# Fitting a nanobody to a dinitrogenase cofactor biosynthesis domain

A phenylalanine on a helix is the landmark of this site, which is otherwise built mostly from loops. The target is a dinitrogenase iron-molybdenum cofactor biosynthesis domain-containing protein from unclassified Desulfobacterales, and the binder is a 121-residue nanobody.

Target sequence: MKVAIPAWAGLVSTVFDFAHFLVLVELDSGEEVSRSEFPLDENPSVLRAGILSRHGVDVLICGAISRPLATAVAGYGIEIISFVSGIVDEVLDAYLTGQLAEARFLLPGGPASGGRLWKAANLSEMPRRQIRGT

Starting nanobody: QVQLVESGGGLVQAGGSLRLSCAASGFTLSNYLAWWYRQAPGKEREWVAAIFPNDDDTWYADSVKGRFTISRDNAKNTVYLQMNSLKPEDTAVYYCNVIPADGGRRGDEYWGQGTQVTVSA

Folding the sequences together gives this model.
Amino acid sequence: MKVAIPAWAGLVSTVFDFAHFLVLVELDSGEEVSRSEFPLDENPSVLRAGILSRHGVDVLICGAISRPLATAVAGYGIEIISFVSGIVDEVLDAYLTGQLAEARFLLPGGPASGGRLWKAANLSEMPRRQIRGT
Amino acid sequence: QVQLVESGGGLVQAGGSLRLSCAASGFTLSNYLAWWYRQAPGKEREWVAAIFPNDDDTWYADSVKGRFTISRDNAKNTVYLQMNSLKPEDTAVYYCNVIPADGGRRGDEYWGQGTQVTVSA
């Protein structure tokens, strides 16, 4: 399984559309087996969904993401976990341990508990239902 | 010397309108993701609206959708919150927060001091 994390200086990038690097992490049986970086500066946001697909990315863990880019990424069958912030290594550890929904990893302005909007987008039934925070 | 300053708050009757401004000095907002937050007395701070730095894509909390509009004027280095159809429950201190779009959340995040909005019944 391959996870992509847009990052700069060891931190998850605030907006994927503006990210400088993509950290690519290969996971086997819930453990990291390799890691690489892909520079994004020569790739406008419209091309970034294709880049994820060509690298075999299964999950994108990112900060904010524009609606057109999120739609394109989901269109490749890539799971999106968005509005995440923090140190890349801590975010990855939280993902692997099921703790990524904790408040310390949430970027303000996104869906509560991370990914409610992205679950709707990933289900291709967008947006027939309002996001309900209850 | 680096500052983010909110203005435009005040007292308004229910059903009225206000426009809040968030002006940056000492840095350029064009590459920042911006938020408006609010905090009522005794309540937790809540997110209200957000705007993307380049394409002006916007997000709103359900409680303000259709009534509030966030916008940006890069020439004035300012983010705005237009608040229409104000309700007493909109009474709060409103804060502006900006984070660099390309970087991480820490270190380069800026907050204003807040502006009071009071909506009378």

The structures here are computed, and every effect on binding comes from a calculated score rather than a measurement. Each design is built on and compared with the best so far, called the reference. Numbering runs sequentially along each chain, without an antibody scheme, and all mutations are in the binder.

## CDR3 and CDR1 against the target's loops

The first design changes G to L at position 103 in CDR3, where glycine's backbone hydrogen-bonds to target T14. The result is a better predicted binder and becomes the reference. Leucine keeps those bonds and also lies against target W8. Covering that ring probably helps, although the pose shifts too, and binder R105 loses touch with target P108.

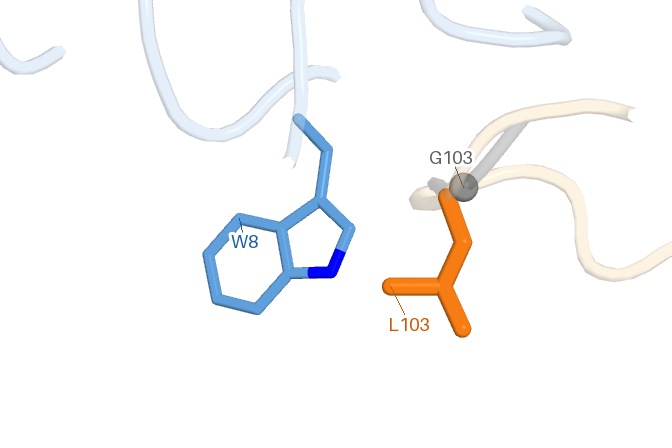
G to L at position 103 beside target W8, with the old residue gray, the new one orange and the target blue. Only one of the repeated predictions is pictured each time, with dashes for its possible hydrogen bonds; only those that persist from model to model count as bonds in the text.

Next comes L to A at position 103, shortening the side chain that meets target W8. This is expected to hurt, so leucine stays. Alanine retains the bonds to target T14 but cannot reach W8, and binder W59 parts from target G109. Side-chain reach appears to matter here.

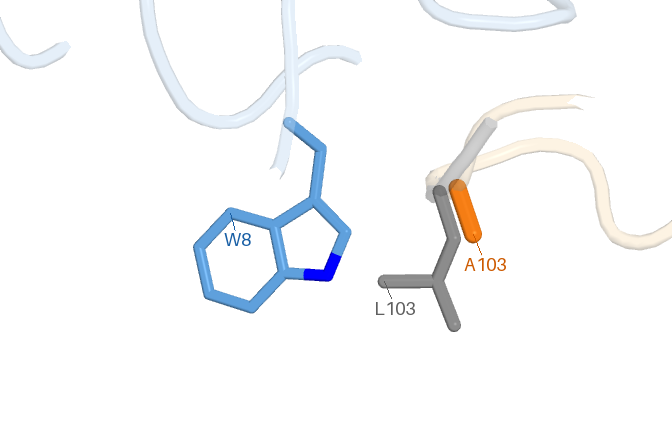
L to A at position 103, with target W8.

Another design pairs L to R at position 103 with W to Y at position 35. The leucine touches target W8, while the CDR1 tryptophan rests on target L107 and P108 and hydrogen-bonds to the P108 backbone. The pair gives a predicted gain, and both mutations carry forward. Each new residue makes the same contacts as its predecessor, leaving the gain unexplained and the credit undivided. Arginine, like leucine, is long enough to reach W8.

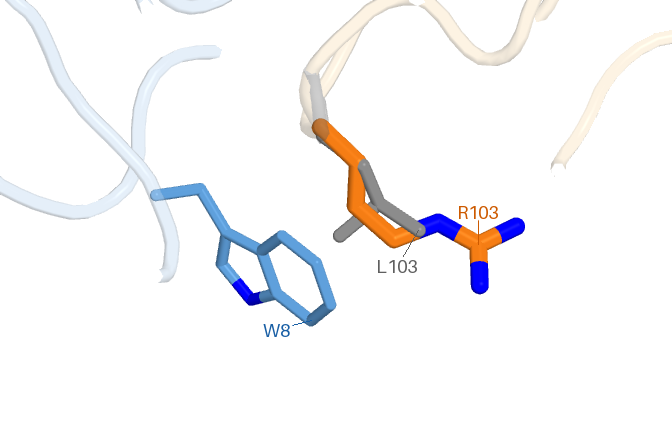
L to R at position 103, with target W8.

## Along CDR2

F to P at position 52 replaces a ring nestled against target V15, A64, I65 and S66. The design is far inferior by the score, and the nanobody cannot be reliably placed on the target. Proline removes much of the nonpolar surface and restricts the backbone, and either effect could be responsible.

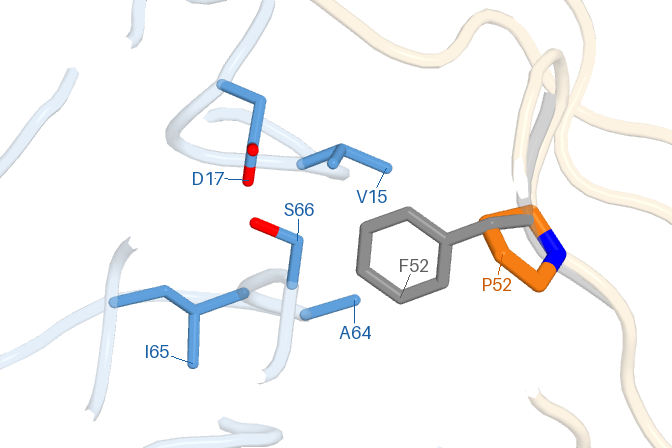
F to P at position 52, overlaid on the reference pose near target V15, A64, I65 and S66.

The following design combines Y to F at position 35 with W to N at position 59. The tyrosine touches target L107 and P108 and bonds to the latter's backbone, and the tryptophan spans target F83, G109, G110 and P111. This is a poorer predicted binder, so neither mutation stays. Without the hydroxyl, binder F35 keeps only its packing against P108. Binder N59 trades broad packing for a hydrogen bond to target R67, as binder T58 loses its own. Either mutation could be costly, and added contacts from binder R105 do not appear to compensate.

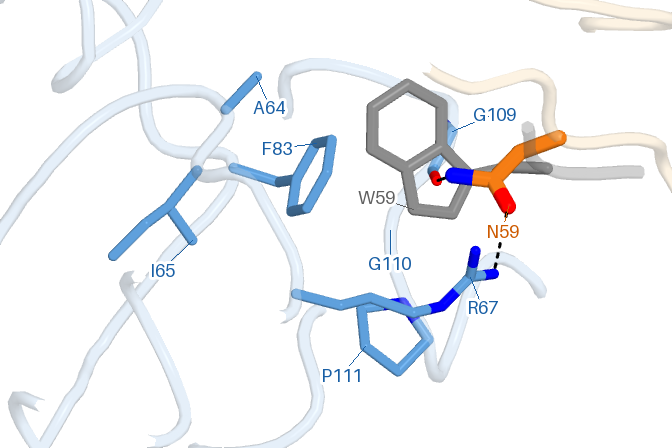
W to N at position 59, with target R67, F83 and G109 to P111.

D to W at position 57 arrives together with D to L at position 108. Binder D57 engages target R67 through packing, a salt bridge and a bond to its backbone, whereas binder D108 has no consistent partner. The combination is superior by the score and becomes the reference.

Binder W57 spreads across target S66, P68, P127, R128 and R129. Alongside it, binder D56 and T58 form backbone hydrogen bonds with target Q130 and R128, respectively, though some contacts elsewhere lapse. Engaging the target's C-terminal tail is a plausible explanation, since binder L108 has no lasting contact at this stage, but neither mutation is tested alone.

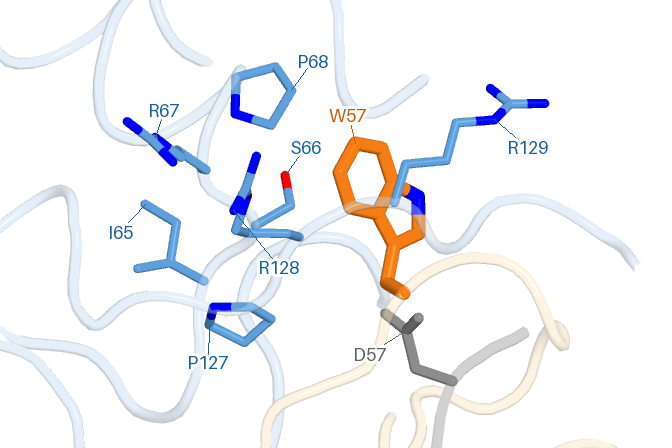
D to W at position 57, with target S66 to P68 and P127 to R129.

On either side of that tryptophan come D to T at position 56 and W to F at position 59. The aspartate has its backbone bond to target Q130 and a salt bridge to target R132, and binder W59 now touches target F83 and P127. A large predicted loss follows, with no dependable model of the complex. Removing the charge or shrinking the ring might loosen the hold on the tail.

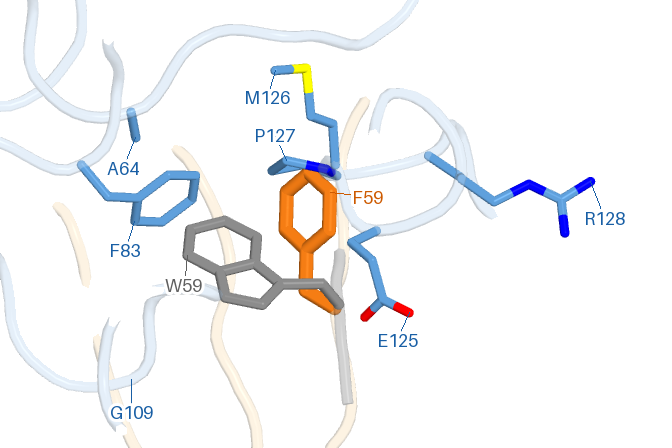
W to F at position 59, overlaid on the reference pose near target F83, G109 and P127.

## Around target T14, F18 and H20

One design joins P to L at position 53 with D to L at position 102. Both original residues touch target F18, and the aspartate also contacts and hydrogen-bonds to target H20. This makes a far poorer predicted binder, with no trustworthy pose. Leucine's side chain cannot supply that bond, and losing proline may relax CDR2, but the effects cannot be separated.

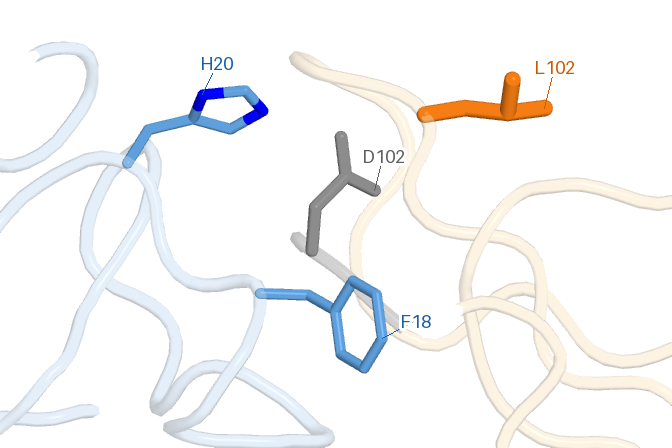
D to L at position 102, overlaid on the reference pose beside target F18 and H20.

P to I at position 100 is tried with R to K at position 106. The proline's backbone bonds to target T14, while the arginine has no regular partner in this reference. Together they are expected to hurt badly, and the binding geometry becomes uncertain. Proline may hold CDR3 in shape, though an effect of the lysine cannot be excluded.

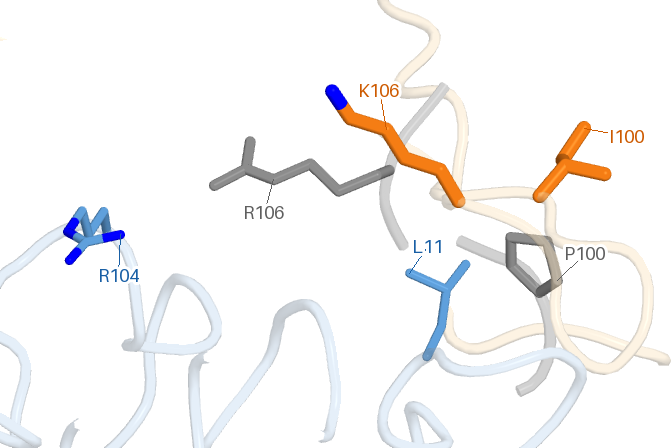
P to I at position 100 and R to K at position 106, overlaid on the reference pose with target L11 and R104.

D to T at position 56 returns, now with D to N at position 102. The first aspartate interacts with target Q130 and R132, the second with target F18 and H20. The predicted loss is large, and no convincing pose emerges. Both mutations remove a negative charge, which may matter, but threonine appears in an earlier losing pair and could account for both results.

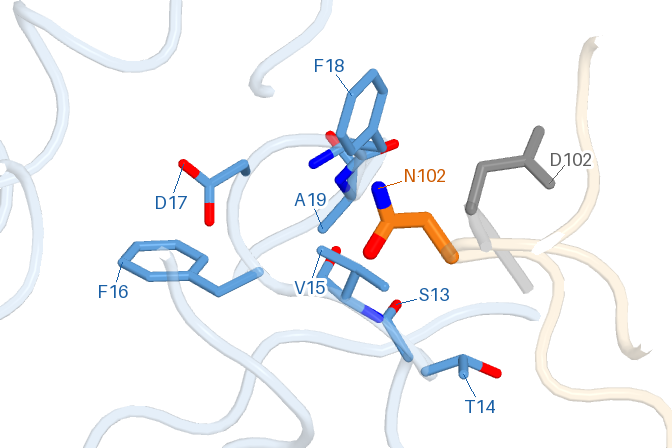
D to N at position 102, overlaid on the reference pose beside target S13 to A19.

A to L at position 101 enlarges a residue that sits against target V15 and F18 and pairs backbones with V15. By the score it is far inferior, and its placement is unresolved. Such a close backbone approach probably leaves room for little more than a methyl group.

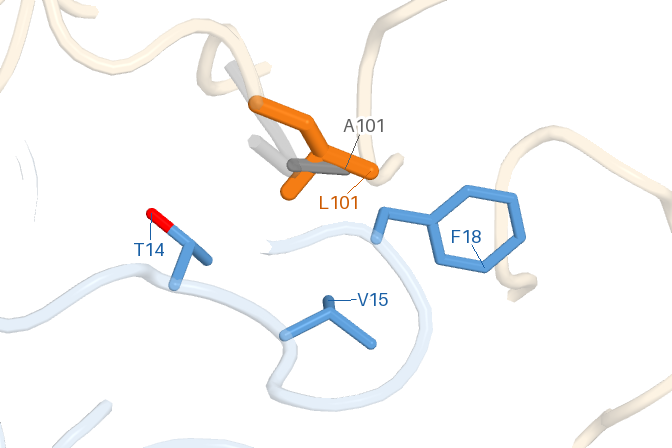
A to L at position 101, overlaid on the reference pose with target T14, V15 and F18.

I to M at position 99 alters a side chain that leans on target T14. It is expected to help and enters the reference. Methionine keeps T14 and also reaches target L107, probably because its longer, unbranched chain can bridge the loops.

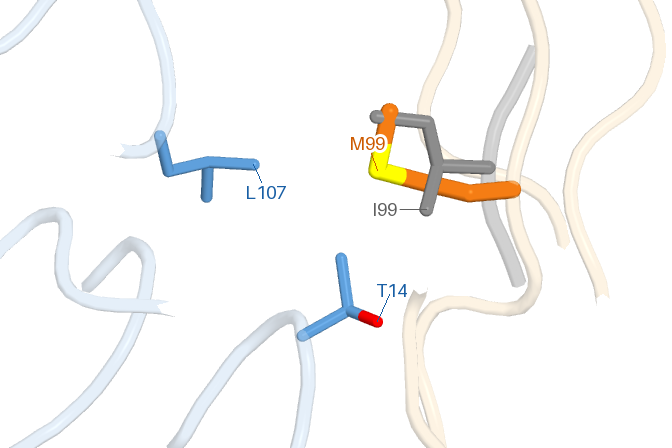
I to M at position 99, with target T14 and L107.

D to S at position 102 is then combined with L to F at position 108. The aspartate meets target F18 and H20, and the leucine by now touches target W8. The outcome is a much poorer predicted binder. Serine preserves the aspartate's contacts, hydrogen bond included, while phenylalanine finds no stable partner. Lost packing on W8 or the missing charge could be the cause.

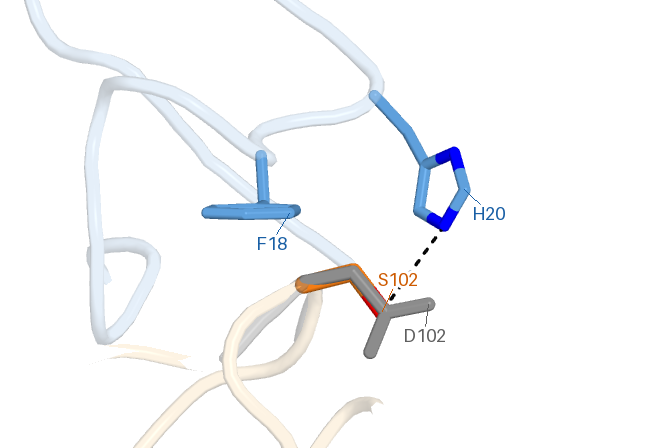
D to S at position 102, with target F18 and H20.

## The CDR2 turn

D to W at position 55 comes with P to W at position 100. The aspartate makes no persistent contact, and the proline bonds through its backbone to target T14. The pair brings a large predicted loss and no credible pose. Both designs that replace this proline fare badly, which suggests a structural role, although each carries another mutation.

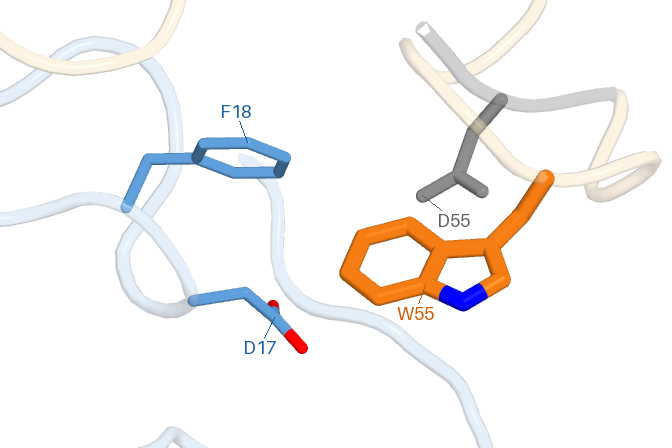
D to W at position 55, overlaid on the reference pose near target D17 and F18.

D to Y at position 56 replaces the residue whose backbone pairs with target Q130. The design is inferior by the score and is set aside. Tyrosine loses that bond and gains no lasting contact, so aspartate may favor the loop shape that presents the backbone to the tail.

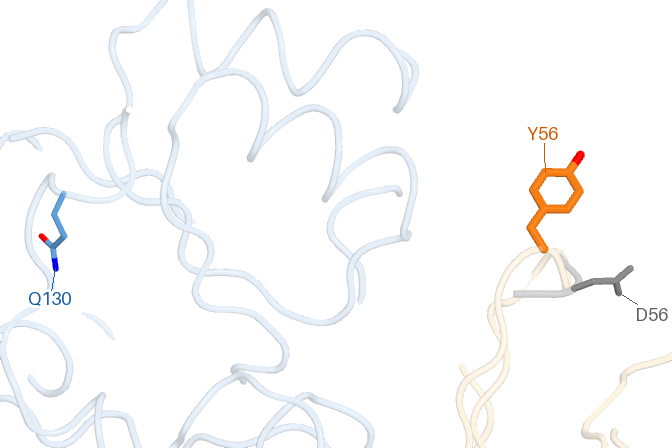
D to Y at position 56, with target Q130.

## The whole interface

The best design is the reference that gained M99, and it is a far better predicted binder than the start. It also carries the new Y35, W57, R103 and L108.

Final nanobody: QVQLVESGGGLVQAGGSLRLSCAASGFTLSNYLAYWYRQAPGKEREWVAAIFPNDDWTWYADSVKGRFTISRDNAKNTVYLQMNSLKPEDTAVYYCNVMPADRGRRGLEYWGQGTQVTVSA

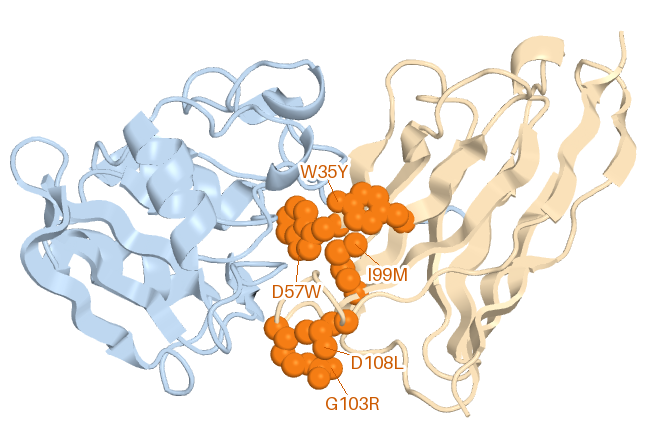
The final complex, with the target pale blue, the binder pale orange and side chains that differ from the start as orange spheres.

The predictions favor a CDR3 whose backbone bonds to target T14 and V15, with a small alanine at position 101 and probably proline at 100 and aspartate at 102. Around that core they reward reach: methionine at 99 toward target L107, and leucine or arginine at 103 toward target W8.

In CDR2 they favor aromatic rings at 52, 57 and 59, covering target A64 to S66, F83 and the tail, with aspartate kept at 56. At position 35, the favored designs have a ring that can hydrogen-bond to the backbone of target P108. The preferences at 35, 57, 59, 100 and 102 rest on paired mutations and are less certain. The clearest choices to avoid are proline at 52, a bulky residue at 101, tyrosine at 56 and a very short side chain at 103.